Refining a Nanobody Against a Gamma-Butyrobetaine Hydroxylase-Like Domain

A glutamine on one strand of the target is the most distinctive residue of this site, offering both a polar side chain and an accessible backbone to a partner. The target is a gamma-butyrobetaine hydroxylase-like N-terminal domain-containing protein from Ignavibacteriota, and the binder is a nanobody of 122 residues. Every structure and outcome here is a computed view of the interface, and none comes from a laboratory measurement.

Target sequence: MKPVQIRVIDKKKLFIKWDDETESEIGLEKLRKRCPCATCLAEREKQSKSYIPILNENEVKIININQVGNYAITVTWKDGHNTGIYEYPFLKKLADEK

Starting nanobody: QVQLAESGGGLVQAGGSLRLSCAASGRTSSIRNMGWFRQAPGKERDFVAGITLSGGRKYYADSVKGRFTITRDNYKNTLYLQMDSLKPEDTAVYYCKGLGYDSSEDVWNFVWGQGTLVTVSS

Structure prediction before any mutation:
Amino acid sequence: MKPVQIRVIDKKKLFIKWDDETESEIGLEKLRKRCPCATCLAEREKQSKSYIPILNENEVKIININQVGNYAITVTWKDGHNTGIYEYPFLKKLADEK
Amino acid sequence: QVQLAESGGGLVQAGGSLRLSCAASGRTSSIRNMGWFRQAPGKERDFVAGITLSGGRKYYADSVKGRFTITRDNYKNTLYLQMDSLKPEDTAVYYCKGLGYDSSEDVWNFVWGQGTLVTVSS
Repeated sequence: MKPVQIRVIDKKKLFIKWDDETESEIGLEKLRKRCPCATCLAEREKQSKSYIPILNENEVKIININQVGNYAITVTWKDGHNTGIYEYPFLKKLADEK
Repeated sequence: QVQLAESGGGLVQAGGSLRLSCAASGRTSSIRNMGWFRQAPGKERDFVAGITLSGGRKYYADSVKGRFTITRDNYKNTLYLQMDSLKPEDTAVYYCKGLGYDSSEDVWNFVWGQGTLVTVSS
């Protein structure tokens, strides 16, 4: 499945309309906390299970999205972080998690 | 509202070259990164090459790396694909794809052209 439209809703959620007519929503905090780049993965591996990150407004505001091949997007956050490659199955997984 | 139109396809002998163009029209200031895809008969549409708005990052499928070159002219709002050392396996309909951003609605839309046929004969 591939996205046809991506939208930010209420400054809090990423909305994705897929090419199979289904829709997904992902909280922007969750999207940022689950960034799949190597640096973010390494940081999460070092943190205790009780660690709760506090994200500021600039860390959860999207200023740009770019496509990567036909399989992913990158997200540029207002704080300048832009190294995460969010593959479409991963986005769907995040949206489906409770 | 962005429209994409491909041109430059045709028949070429193996080992030859073609240059594809994709002209963007409408709200072209909204276009972000762009790319080329291709679809051979009976197959899914595959990624070929992509380029960011600034032209600073280019991406290629392994099957075309070293043979194809993607470029972009933001003043003409045109994307190009230079295809060299063409092989019969490159035969496909080539599609232009763009990602447009509408700041008034905070929405990104994925847009396709109609395609241009490239046939590489042996």

Numbering runs sequentially along each chain, without an antibody scheme. The glutamine is target Gln67, in the strand from Ile63 to Gln67, and binder Asn33, Lys97 and Leu99 gather around it. Binder framework residues Phe37 and Phe47 meet the adjoining target loop at Gly69 and Asn70. The binder's CDR3 runs along another target strand, where the backbones of Asp106, Trp108 and Phe110 pair with target Val8, Ile6 and Val4, respectively. This nanobody is the initial working design, and each candidate is compared with the working design of the moment.

The first candidate carries Arg32→Lys in CDR1, and computed binding is essentially unchanged. Arginine only grazes target Asn64 and Asn66, and lysine, also long and positive, brushes these and Ile65. Binder Asn33 gains hydrogen bonds to target Asn66 and Gln67 without evident benefit. The working design keeps Arg32.

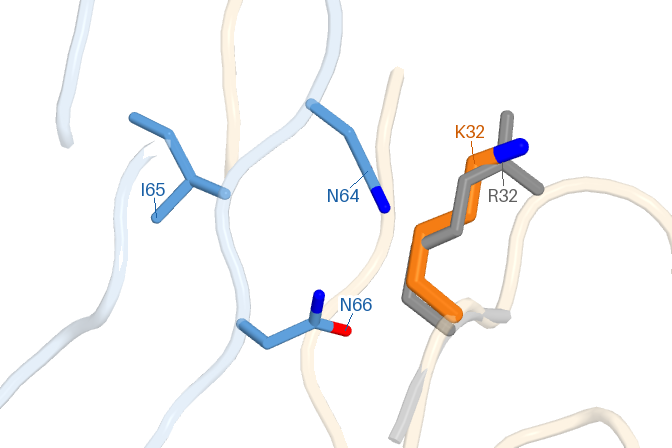
Arg32→Lys beside target Asn64, Ile65 and Asn66, with the old side chain gray, the new one orange and target residues blue, as in all the close-ups. Here and below, any dashes link polar atoms that lie close in one sampled model; the discussion ignores those that don't recur across predictions.

Asn33→Gln, at the next CDR1 position, gives a better predicted binder. Asparagine lies against target Gln67 and hydrogen-bonds with it, including to its backbone. Glutamine keeps a bond to that backbone and rests against Asn66. Its extra methylene may let the same amide group reach the strand more comfortably. Gln33 enters the working design.

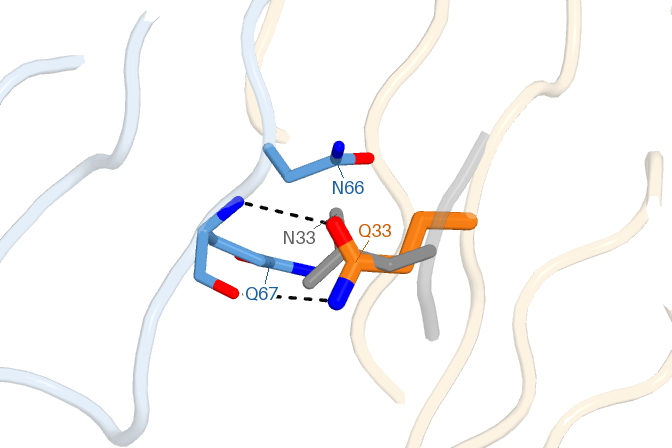
Asn33→Gln with target Asn66 and Gln67.

With Lys97→Gln at the base of CDR3, computed binding goes up. Lysine lies against target Gln67 and hydrogen-bonds to it and to Asn70, whereas glutamine keeps only the bond to Gln67. Binder Gln33 now also leans on Gln67, and binder Trp112 loses touch with Asn70. A neutral amide may suit these uncharged partners better than a partly buried positive charge, even with fewer contacts. Gln97 is carried forward.

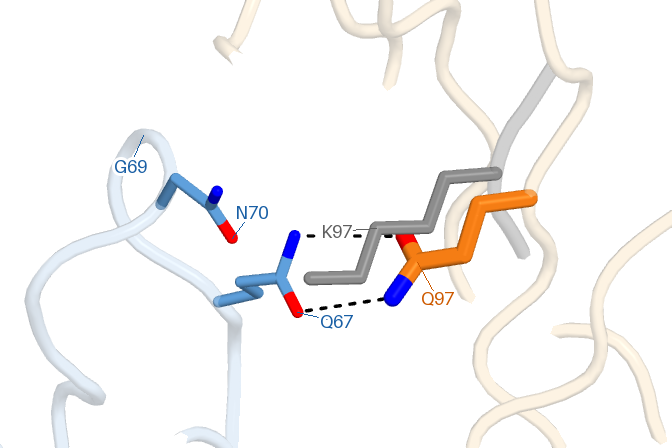
Lys97→Gln with target Gln67, Gly69 and Asn70.

The candidate with Gln33→Tyr in CDR1 is expected to be a much weaker binder. Tyrosine still touches target Gln67, but the glutamine's contact with Asn66 and its hydrogen bond to the Gln67 backbone are gone. A bulky ring apparently cannot replace a well-placed amide, and Gln33 stays.

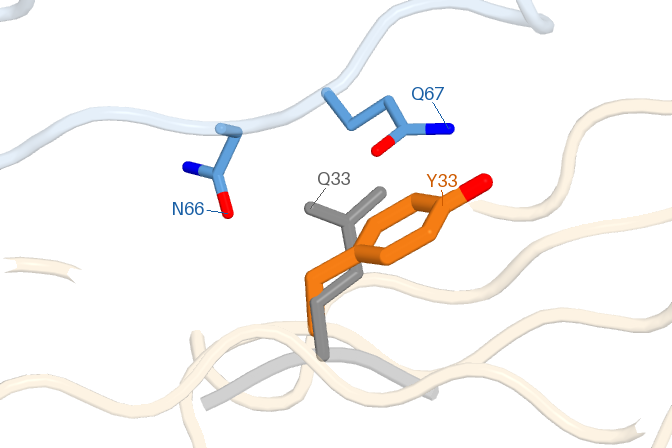
Gln33→Tyr with target Asn66 and Gln67.

Phe110→Gly in CDR3 ranks far worse. Phenylalanine spreads across target Pro3, Val4, Ile6 and Gln67 while its backbone pairs with Val4. With glycine, the nanobody cannot be placed reliably on the target. Removing the ring probably both uncovers a hydrophobic patch and loosens the paired strand. Phe110 is retained.

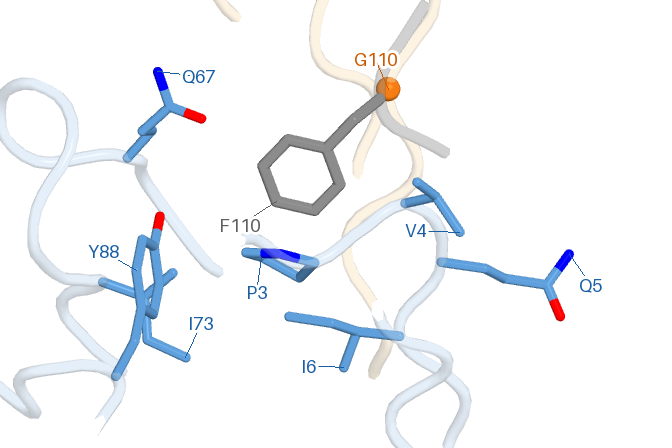
Phe110→Gly, laid onto the earlier design's pose, with target Pro3, Val4, Gln5, Ile6, Gln67, Ile73 and Tyr88.

When CDR1 receives Gln33→Leu, computed binding goes down sharply. Leucine cannot form the glutamine's side-chain hydrogen bond to the target Gln67 backbone, and it makes no lasting contact. The pose shifts: binder Arg32, Phe47 and Ile51 find hydrogen bonds to target Ile63, Asn70 and Asn66, respectively, while binder Phe37 and Arg45 leave Asn70 and Leu99 leaves Asn66. As with tyrosine, losing the amide is the likely cause, so Gln33 remains.

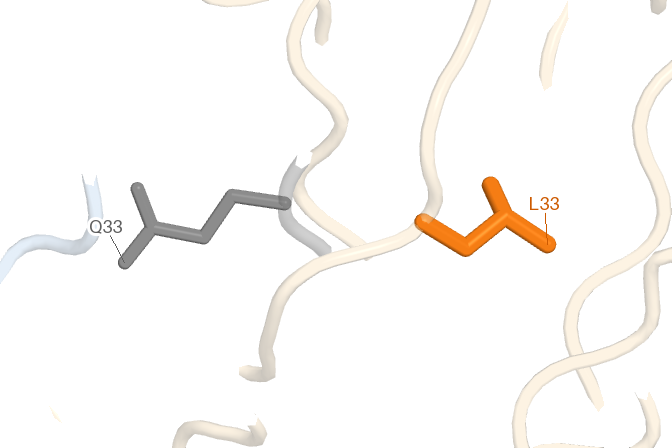
Gln33→Leu, with the old binder laid onto the new pose and no target residue near enough to draw.

Phe110→Leu in CDR3 makes a far poorer predicted binder. The phenylalanine's contacts with target Pro3, Val4, Ile6 and Gln67 give way to a complex with no dependable arrangement. Leucine is hydrophobic but smaller and not flat, which suggests that hydrophobicity alone is insufficient here. The substitution is dropped.

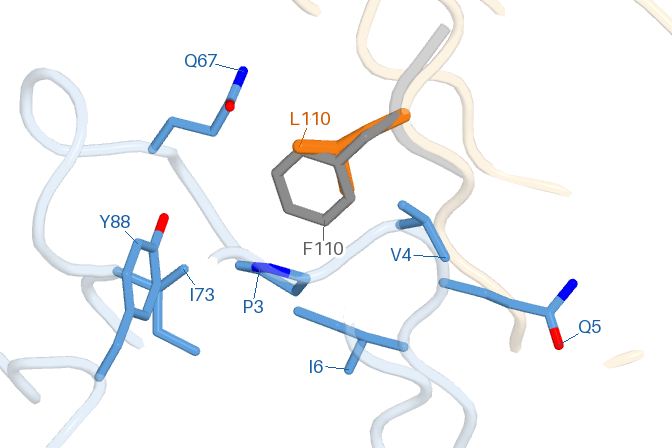
Phe110→Leu with target Pro3, Val4, Gln5, Ile6, Gln67, Ile73 and Tyr88.

The candidate bearing Gly100→Pro in CDR3 outperforms the working design in silico. Neither residue holds a contact with the target, and binder Trp108 even loses its contact with target Val8, so the contacts do not explain the gain. Proline restricts a backbone that glycine leaves flexible, and may help hold the loop in its bound shape. Pro100 joins Gln33 and Gln97 in the working design.

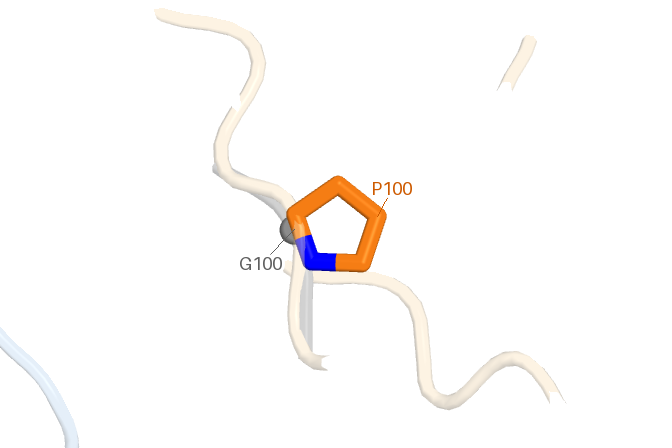
Gly100→Pro, with no target residue near enough to draw.

Glu105→Asp, further along CDR3, ranks about the same. Glutamate forms a salt bridge with target Arg7, while the shorter aspartate only skims Arg7 and Val8. The bridge seems to contribute little, as is common for ion pairs exposed to water. Glu105 is kept.

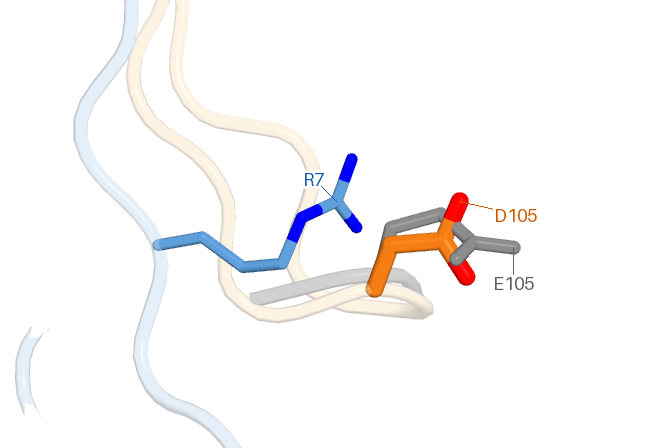
Glu105→Asp with target Arg7.

With Asp106→Ile in CDR3, the nanobody is expected to be a much weaker binder. Aspartate rests against target Val8 and pairs with its backbone, but the isoleucine candidate has no trustworthy pose. Although a hydrophobic residue might seem a good neighbor for valine, its branched side chain may disfavor the loop shape that leads into the strand. Asp106 stays.

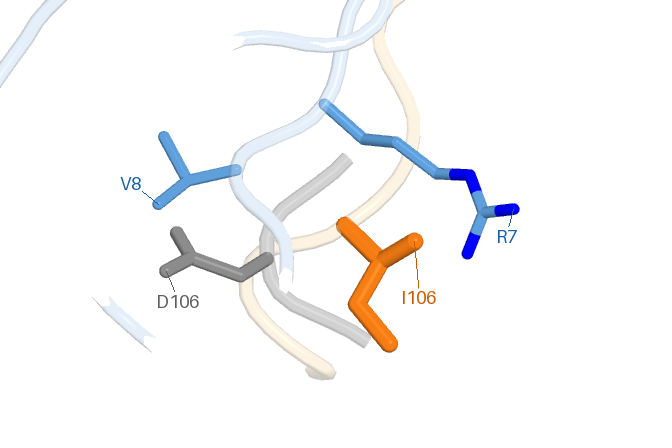
Asp106→Ile with target Arg7 and Val8.

Leu99→Asn in CDR3 underperforms badly in silico. Leucine sits against target Asn66, whereas asparagine makes only glancing contact with Ile65 and Asn66. Binder Gln33 also stops leaning on Gln67. Leucine probably supplies a nonpolar filling that supports the nearby polar contacts, and it is retained.

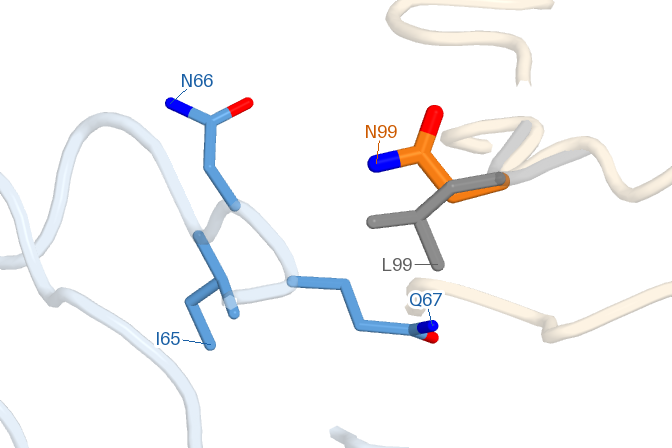
Leu99→Asn with target Ile65, Asn66 and Gln67.

Phe110→Leu is tried again, now with Pro100 in CDR3, and ranks far worse. This time a pose is available. Leucine keeps the backbone bond to target Val4 and touches Pro3, but loses the ring's packing against Val4, Ile6 and Gln67. Binder Trp108 regains target Val8, yet strand pairing appears unable to make up for the missing ring. Phe110 remains.

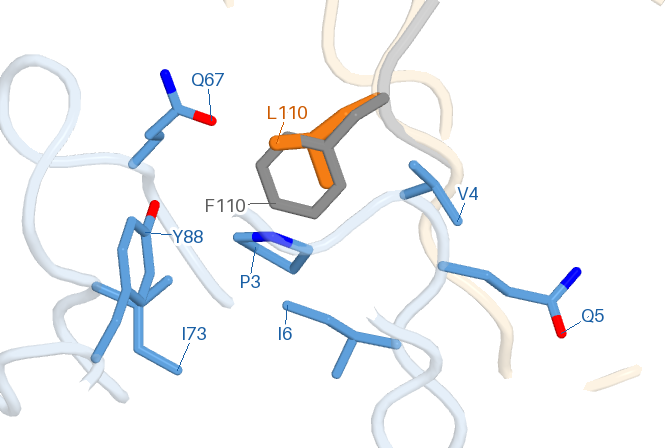
Phe110→Leu in the Pro100 design, with target Pro3, Val4, Gln5, Ile6, Gln67, Ile73 and Tyr88.

Asp106→Asn in CDR3 leaves computed binding level. Asparagine reproduces both the backbone bond and the packing at target Val8, and binder Trp108 also touches Val8. Set beside the isoleucine result, this suggests that a small polar shape matters more than negative charge. The working design is unchanged.

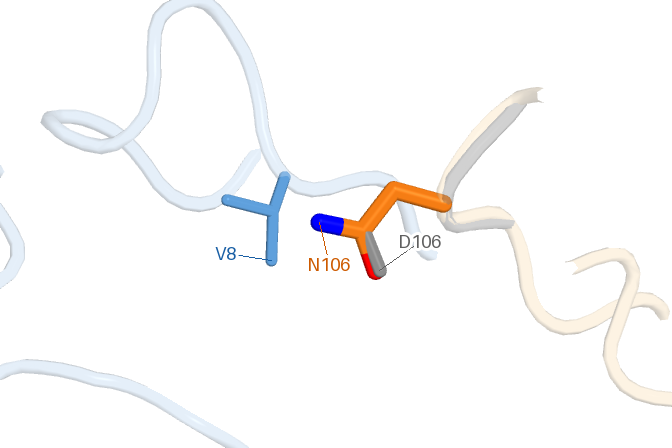
Asp106→Asn with target Val8.

The CDR3 substitution Phe110→Ile yields a poorer predicted binder. Isoleucine preserves the backbone bond to target Val4 and contacts Pro3 and Val4, but it does not reach Ile6 or Gln67. Binder Trp108 again picks up Val8. The loss is smaller than with leucine, perhaps because isoleucine suits a strand and covers more of the patch. Phe110 is kept.

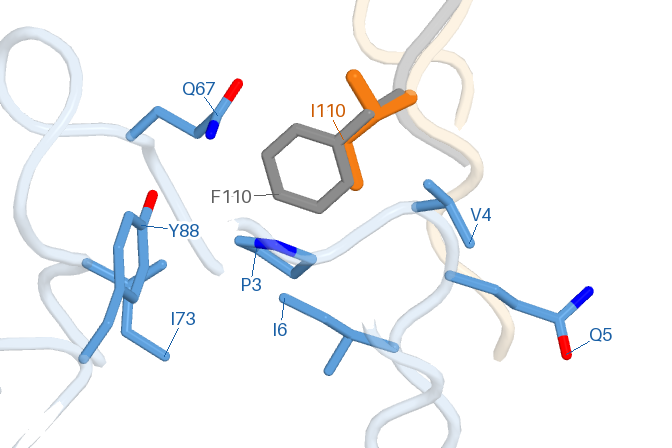
Phe110→Ile with target Pro3, Val4, Gln5, Ile6, Gln67, Ile73 and Tyr88.

Arg32→Gly in CDR1 performs about equally in silico. The arginine's faint contact with target Asn64 disappears, and glycine supplies nothing in its place. Together with the lysine result, this implies that the side chain is largely dispensable. Arg32 stays in place.

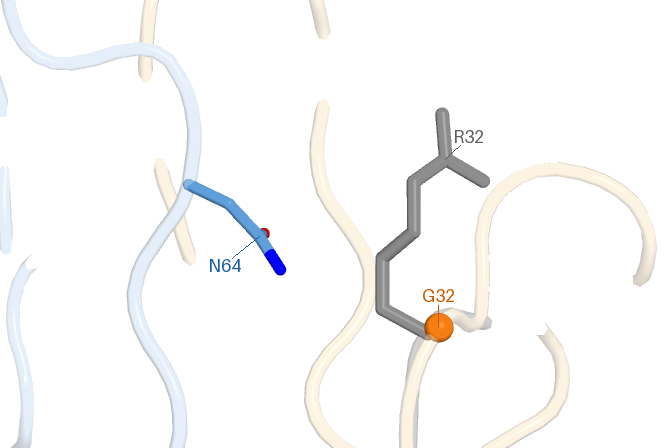
Arg32→Gly with target Asn64.

For Phe110→Tyr in CDR3, computed binding goes down steeply. Tyrosine keeps the contacts with target Pro3, Val4, Ile6 and Gln67 and the backbone bond to Val4, and adds a hydrogen bond to Gln67. Binder Leu99, however, loses target Asn66. These changes hardly account for so large a drop, though the hydroxyl may crowd the site or be costly to bury. The substitution is not adopted.

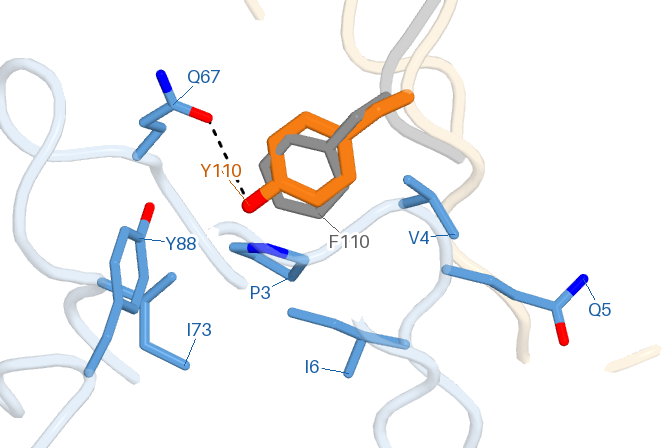
Phe110→Tyr with target Pro3, Val4, Gln5, Ile6, Gln67, Ile73 and Tyr88.

Val107→Tyr, within the paired stretch of CDR3, is a far poorer predicted binder. Both residues lie across target Gln5 and Arg7. Tyrosine adds a hydrogen bond to Gln5, while binder Asn109 loses its own and Trp108 regains target Val8. That exchange does not clearly explain the result, but compact, strand-favoring valine may simply fit better. Val107 is retained.

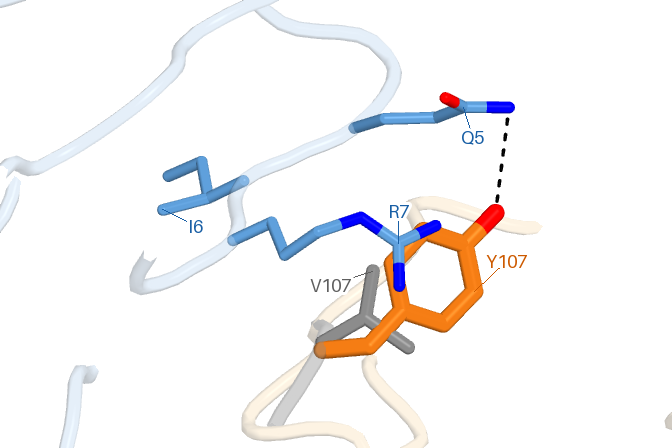
Val107→Tyr with target Gln5, Ile6 and Arg7.

Asn109→Ser in CDR3 ranks alongside the working design. The asparagine's hydrogen bond to target Gln5 gives way to slight contact with Val4 and Gln5, and binder Trp108 touches Val8. That bond therefore appears optional, and its loss is unlikely to explain the Val107→Tyr result. Asn109 is kept.

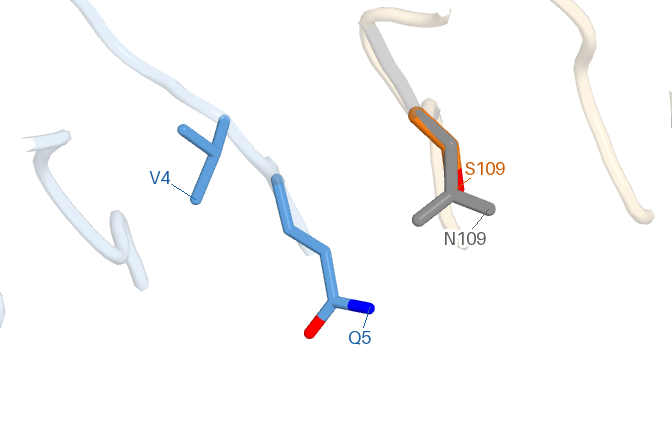
Asn109→Ser with target Val4 and Gln5.

The best design overall carries Asn33→Gln, Lys97→Gln and Gly100→Pro. It is a far better predicted binder than the starting nanobody, and its interface is modelled with confidence.

Final nanobody: QVQLAESGGGLVQAGGSLRLSCAASGRTSSIRQMGWFRQAPGKERDFVAGITLSGGRKYYADSVKGRFTITRDNYKNTLYLQMDSLKPEDTAVYYCQGLPYDSSEDVWNFVWGQGTLVTVSS

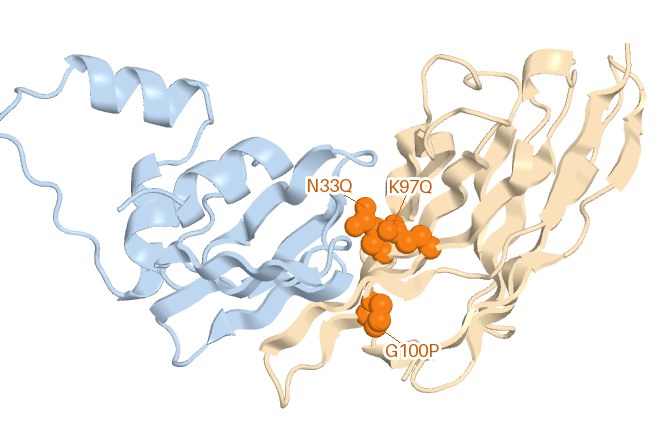
The whole final complex, with the target pale blue, the binder pale orange and the side chains that differ from the start as orange spheres.

For this target, the predictions favor a CDR3 that pairs with the target strand from Val4 to Val8. On the binder, they favor aspartate or asparagine at 106, compact valine at 107 and, above all, phenylalanine at 110, whose ring covers target Pro3, Val4, Ile6 and Gln67. Binder Trp108 spans both target strands, touching Ile6, Ile62, Asn64 and Ile65, and framework Phe37, Arg45 and Phe47 meet the target's Gly69 and Asn70 loop, although none of these binder residues was varied.

Around target Asn66 and Gln67, the predictions favor neutral glutamines at binder positions 33 and 97 and nonpolar leucine at 99, with proline at 100 possibly steadying the loop. Positions 32, 105 and 109 tolerate the changes tried. The predictions weigh against leucine or tyrosine at 33, asparagine at 99, isoleucine at 106, tyrosine at 107 and every tested replacement of Phe110, even when the new side chain adds a hydrogen bond.